# A minibinder against the helical face of a deaminase

A lysine projects from one helix of the target, a deaminase, offering a binder both a charged tip and a long hydrocarbon stem.

Target sequence: MAARSKPVFTNEAPRPIGPYSQAIVCGEFVFCSGQLGLDPFTGELAGKSAAEQAERALLNLRAVLNTAGSELSHVVKVTLYLKNMKDFDEVNHAYAKHFIDGKPARSTVGVSDLPKNALVEIDAIAEVR

Starting minibinder, 71 residues: MDEKIKRIARKKVKERFGDEYKVLEIDIVPAIRMVFVQLDKDGDGEPDAVVAYELSIKNGKVKLKEVNVNR

In silico complex, binder last:
């Protein structure tokens, strides 16, 4: 039975390339898979800078959240994964444009590598309203 | 081309919000086909809203389609 959790899918975000869902709705929350700055139509990284990739990743998250009956303003937790911590300020600038009211809890961590040689990955947990 | 896009963005913001906000910054991000306009209402230099436009350029014509307003 799917009454306890439901997968989320939209063509407006990159198609999963492995054994995972774009998000799972469970109870009052939606748990999003990490998003890279991939163009949902081409599957390629959208831009060369971490800022450009962060913008695209957040747009991908927004598409998934909207499909789940949520939205970015309902996000309660974000995790930022940065390949280079030197990119923190530019990613933060791009990120801030998407969270004006209702700023979520956030962790930022440096990682040694990301899929597709990406510079940033972003995941989120949000309320379904 | 950037100045043309910015001019159109300012016009669309004016049509949408009148004089309620002042434009702080216009970020053109062609790689993701987006334009972000940061808006200030309180005069503190911090954005109170950001409008996201989908950018398309066809036959030299620039179109901006509002896709989101973050407040």
């Amino acid at each position: 039975m799917a009454a306890r959790s439901k997968p989320v899918f939209t063509n407006e975000a990159p198609r999963p390339i492995g054994p995972y869902s774009q998000a799972i709705v469970c109870g009052e929350f939606v748990f999003c898979s990490g998003q890279l700055g991939l163009d949902p139509f081409t599957g390629e990284l959208a831009g060369k800078s971490a800022a450009e990739q962060a913008e695209r990743a957040l747009l991908n998250l927004r598409a998934v959240l909207n499909t789940a009956g949520s939205e970015l303003s309902h996000v309660v937790k974000v995790t930022l994964y940065l390949k280079n911590m030197k990119d923190f300020d530019e990613v933060n600038h791009a990120y801030a444009k998407h969270f004006i009211d209702g700023k979520p809890a956030r962790s930022t961590v440096g990682v040694s590598d990301l899929p597709k040689n990406a510079l940033v990955e972003i995941d989120a947990i949000a309320e379904v309203r | 081309m950037d100045e043309k896009i910015k001019r159109i963005a300012r016009k669309k913001v004016k049509e949408r919000f009148g004089d309620e906000y002042k434009v702080l910054e216009i970020d053109i991000v062609p790689a993701i086909r987006m334009v972000f306009v940061q808006l200030d209402k309180d005069g503190d230099g911090e954005p109170d809203a950001v409008v996201a436009y989908e950018l398309s350029i066809k036959n030299g014509k620039v179109k901006l389609k509002e896709v989101n307003v973050n407040r």

The structures and the effects on binding are all computational predictions, and none has been measured in an experiment.

The binder lays its β-strands across this lysine, Lys97, and reaches a neighboring target helix bearing Glu55 and Arg62. Each mutant is made from, and compared with, the current lead, meaning the best design so far.

## The strands facing Lys97 and Arg62

The first mutant has glutamate in place of Lys65, a residue of the binder's fourth strand with no steady target contact. It ranks lower. No reliable pose emerges, and the contacts do not explain the loss.

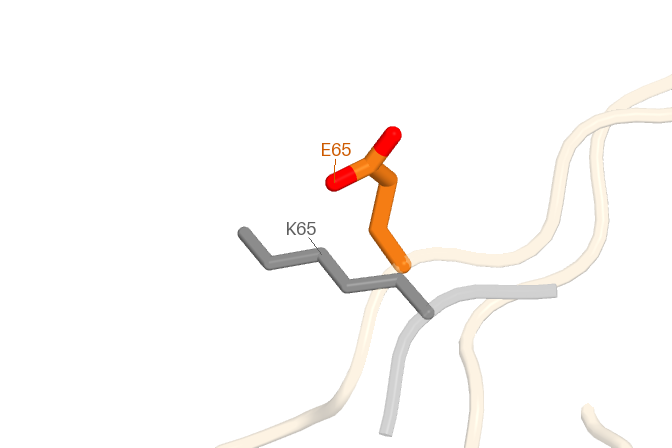
Glutamate (orange) in place of binder Lys65 (gray), with no target residue, blue in other close-ups, near enough to draw. Each close-up shows one of several predicted models, with close polar atoms joined by dashes; a bond that most other predictions lack is treated as absent in the text.

Next come tryptophan in place of Asp27 and tyrosine in place of Phe36. The aspartate forms a salt bridge with target Lys97, while the phenylalanine rests against target Glu55, Lys97 and His98. The pair is expected to hurt, and the binder's placement is uncertain. Losing the salt bridge may matter, but this mutant cannot separate the mutations.

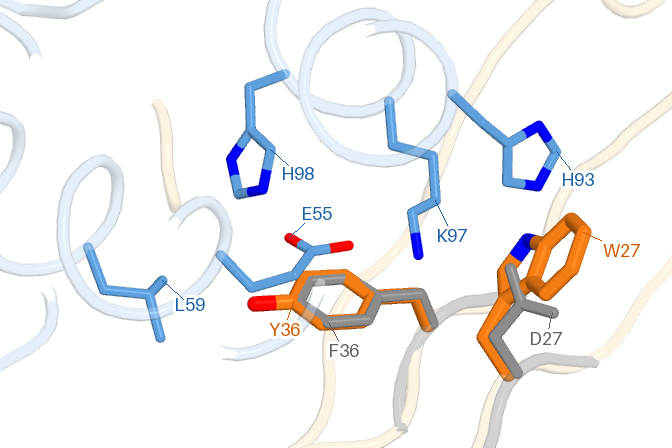
Tryptophan in place of Asp27 and tyrosine in place of Phe36, overlaid on the earlier pose near target Glu55, His93 and Lys97.

Glycine in place of Asp27 changes that salt-bridging residue alone. Predicted affinity decreases, with no dependable pose. The carboxylate probably matters, though glycine may also loosen the strand.

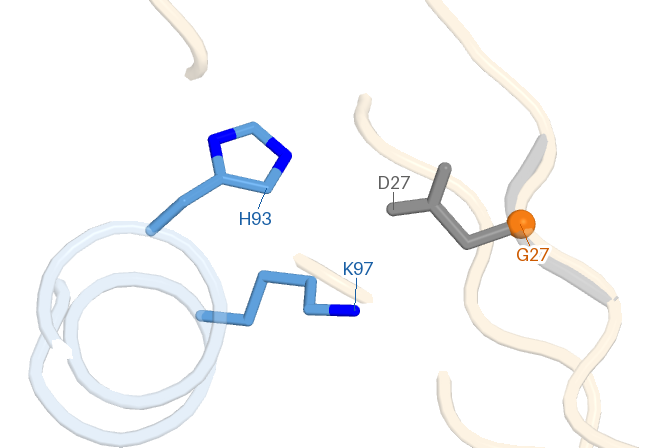
Glycine in place of Asp27, overlaid on the earlier pose beside target His93 and Lys97.

Histidine in place of Asn68 alters a fourth-strand residue lying against target Arg62. This is a better predicted binder and becomes the current lead. Histidine keeps the packing and adds a hydrogen bond to the arginine, the likely source of the gain.

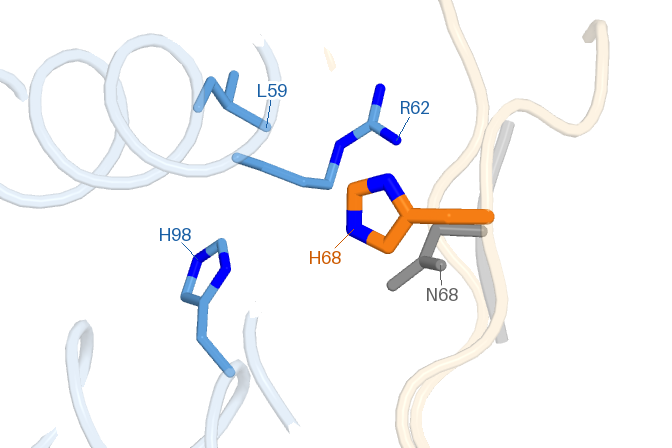
Histidine in place of Asn68, with target Leu59, Arg62 and His98.

On the second strand, histidine in place of Gln38 changes a side chain that leans on target Lys97. The mutant ranks far lower and cannot be placed reliably. A rigid ring may fit beside the lysine less well than flexible glutamine.

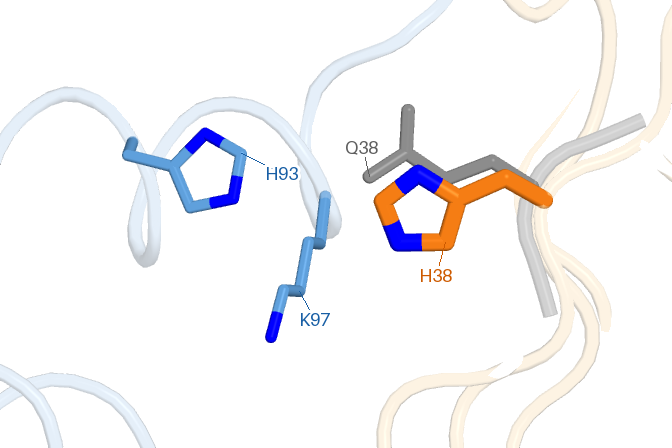
Histidine in place of Gln38, with target His93 and Lys97.

Glutamine in place of Val50 changes a third-strand contact with target Lys97 and Ile100. Predicted affinity decreases sharply, and the pose is unresolved. A longer, polar side chain probably suits the lysine stem and isoleucine poorly.

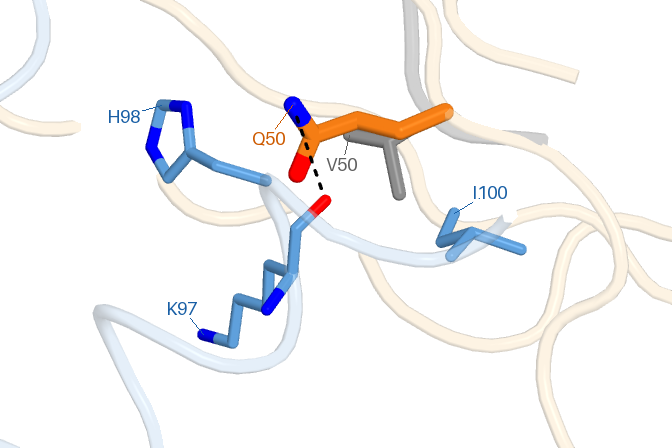
Glutamine in place of Val50, with target Lys97, His98 and Ile100.

Tyrosine in place of Phe36 now appears alone, at the ring touching target Glu55, Lys97 and His98. Predicted affinity is essentially unchanged, so phenylalanine stays. Tyrosine preserves the packing and hydrogen-bonds to Glu55, perhaps only repaying the cost of shedding water. This points to the tryptophan as the likelier problem in the earlier pair.

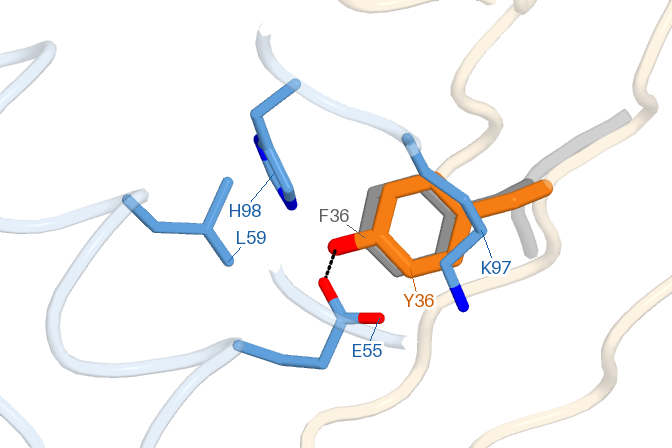
Tyrosine in place of Phe36, with target Glu55, Leu59, Lys97 and His98.

Another mutant combines proline in place of Gln38, beside target Lys97, with asparagine in place of His68, the hydrogen-bond partner of target Arg62. It is a poorer predicted binder, lacking a trustworthy pose. The reversion undoes an earlier gain and proline tends to disrupt strands, so either could contribute.

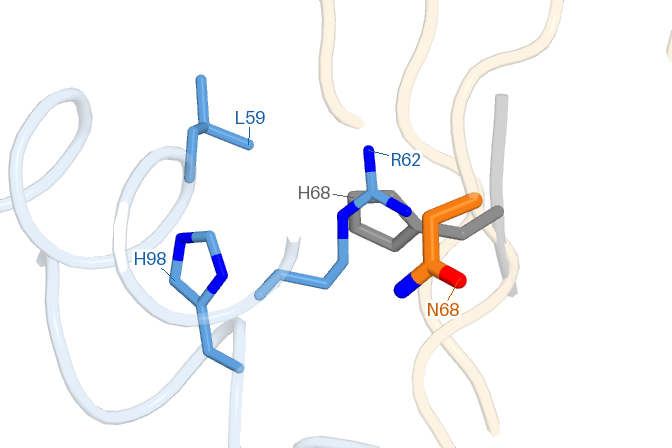
Asparagine in place of His68, with target Leu59, Arg62 and His98.

## The flanks near Glu52 and Ile100

Glutamate in place of Ala31 changes a binder loop residue that touches target Glu52. The mutation is expected to hurt. No clear pose is available, but repulsion between the carboxylates is a plausible cause.

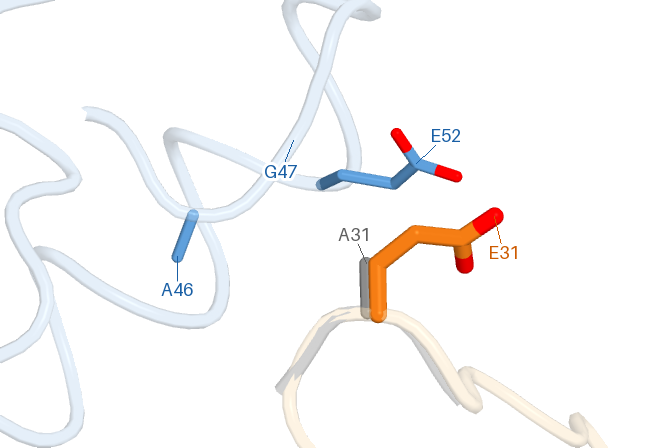
Glutamate in place of Ala31, with target Ala46, Gly47 and Glu52.

Leucine in place of Asn70 swaps out a fourth-strand amide that hydrogen-bonds to the backbone of target Lys97 and sits against His98. This mutant is expected to be a much weaker binder, and its position is uncertain. Leucine is similar in size but cannot make that bond, which likely explains the drop.

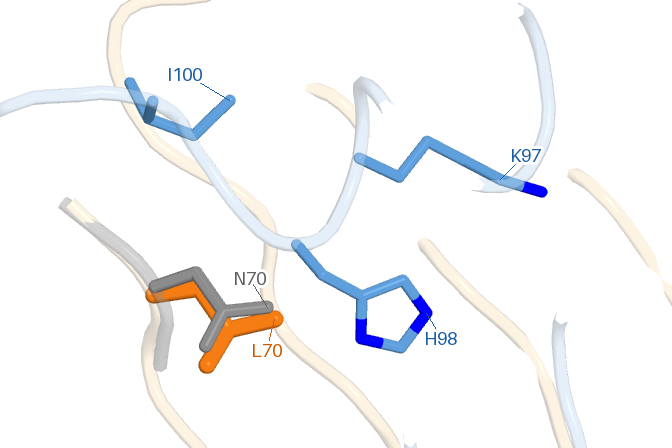
Leucine in place of Asn70, overlaid on the earlier pose near target Lys97, His98 and Ile100.

Glycine in place of Ala31 comes together with asparagine in place of Arg71. The alanine touches target Glu52, and the terminal arginine shares a backbone-to-backbone hydrogen bond with target Asp101. The combination ranks lower, without a settled pose. The contacts do not reveal which mutation is responsible.

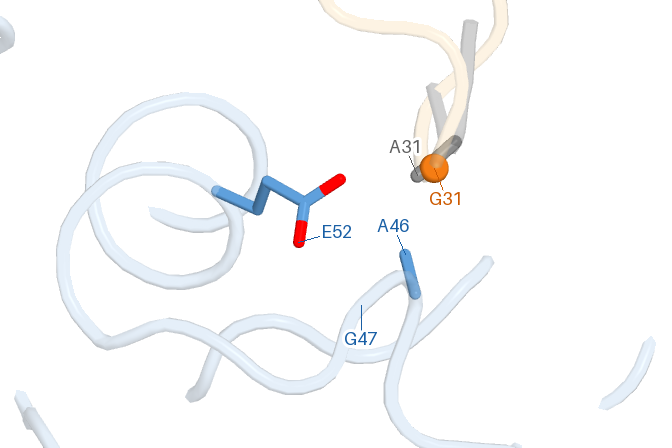
Glycine in place of Ala31, with target Ala46, Gly47 and Glu52.

Tyrosine in place of Val29 enlarges a first-strand residue that only grazes target Glu52. Predicted affinity increases, and the mutation is carried forward. The ring lies against target Glu52 and Glu55, with hydrogen bonds to Glu55 and Lys97, so it probably helps by bridging the helices. Nearby, binder Ile32 gains contact with target Ala46, while binder Ala31 loses its packing against Glu52.

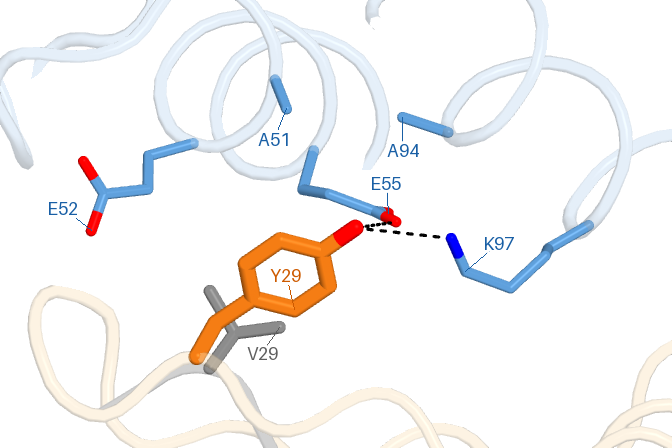
Tyrosine in place of Val29, with target Ala51, Glu52, Glu55 and Lys97.

Methionine in place of Pro47 alters a binder loop where it meets target Ile100. The mutant ranks higher and takes over as the current lead. Methionine reaches Ala96 and Lys97 as well as Ile100, suggesting a benefit from covering more nonpolar surface.

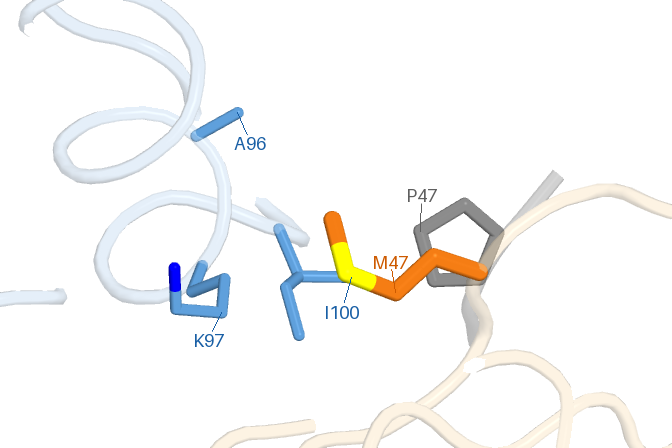
Methionine in place of Pro47, with target Ala96, Lys97 and Ile100.

Glycine in place of Ala31 returns, this time with glutamate in place of binder Ala52. Ala31 now merely brushes target Gly47 and Glu52, and Ala52, on the third strand, has no lasting contact. The pair is expected to help, and both are kept. The Gly31 backbone hydrogen-bonds to target Glu52, while the binder's own Glu52 forms a salt bridge with target Arg62. Either could supply the gain, as neither mutation is tested alone.

Elsewhere, binder Tyr29 gains packing against target Ala51, and binder Asn70 against target Ile100. Asn70 also loses a hydrogen bond to target Arg62, and binder Asp27 its packing against Lys97.

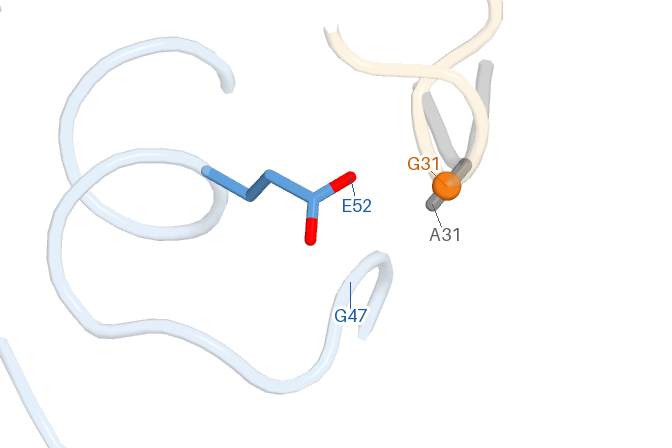
Glycine in place of Ala31, with target Gly47 and Glu52.

## The rim of the interface

Threonine in place of Asp48 changes a third-strand residue in marginal contact with target Ile100. The mutant ranks about level and is not adopted. Threonine makes equally little contact, which may explain the indifference.

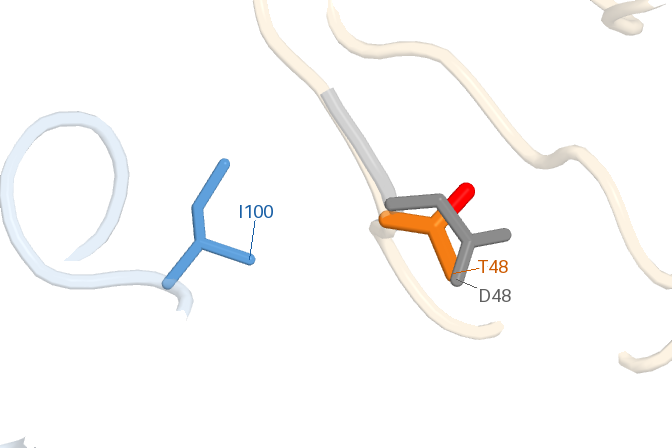
Threonine in place of Asp48, with target Ile100.

The same mutation beside Ile100 is then joined by valine in place of Glu25, a first-strand residue hydrogen-bonded to target His93. Predicted affinity decreases. Valine hardly reaches His93, and threonine still only skims Ile100. Since threonine alone is neutral, the lost hydrogen bond is the likely cause.

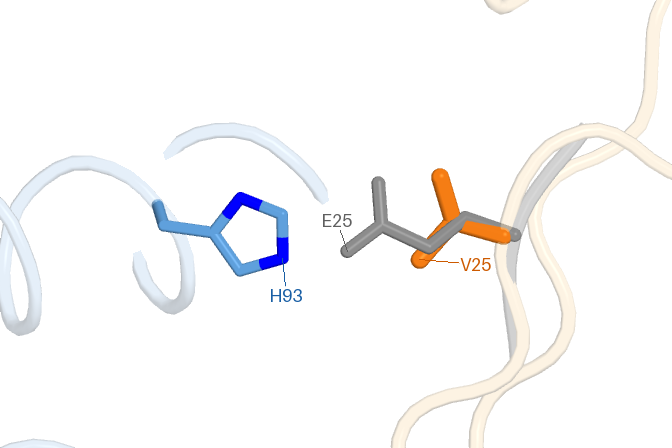
Valine in place of Glu25, with target His93.

Glutamate in place of Ser56 alters a third-strand position with no persistent target contact. Predicted affinity holds about steady, and serine stays. Glutamate finds no partner either, consistent with a position outside the interface.

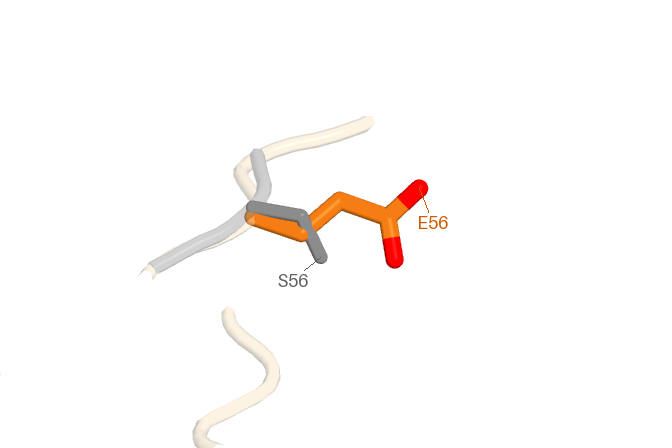
Glutamate in place of Ser56, with no target residue near enough to draw.

## The whole interface

The best design carries Tyr29, Gly31, Met47, Glu52 and His68. It is a far better predicted binder than the start, with a confidently modeled interface.

Final sequence: MDEKIKRIARKKVKERFGDEYKVLEIDIYPGIRMVFVQLDKDGDGEMDAVVEYELSIKNGKVKLKEVHVNR

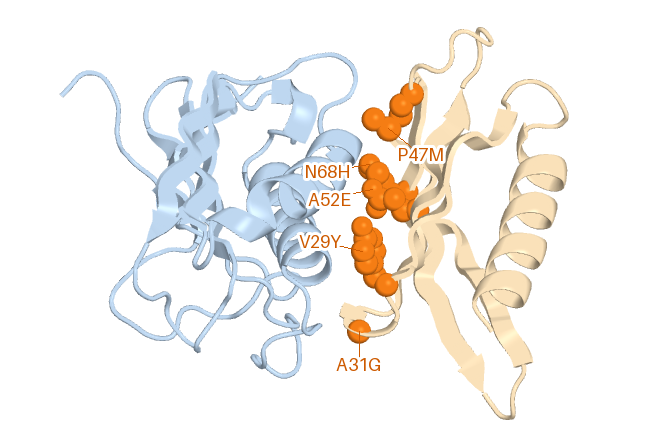
The final complex, with the target pale blue, the binder pale orange and side chains that differ from the start as orange spheres.

The predictions favor surrounding target Lys97 with complementary chemistry: a carboxylate at binder position 27, an aromatic ring at 36, glutamine at 38, and asparagine at 70 to engage its backbone. Nonpolar side chains, methionine at 47 and valine at 50, cover the lysine and neighboring Ile100, while tyrosine at 29 links the lysine to target Glu55.

Farther out, the favored binder offers glutamate at 25 to target His93 and histidine at 68 to target Arg62. Glutamate at 52 and glycine at 31 are supported only as a pair. The predictions argue against an acid facing target Glu52, a longer polar replacement for binder Val50, a ring at 38, and removing the polar groups at 25, 27 or 70.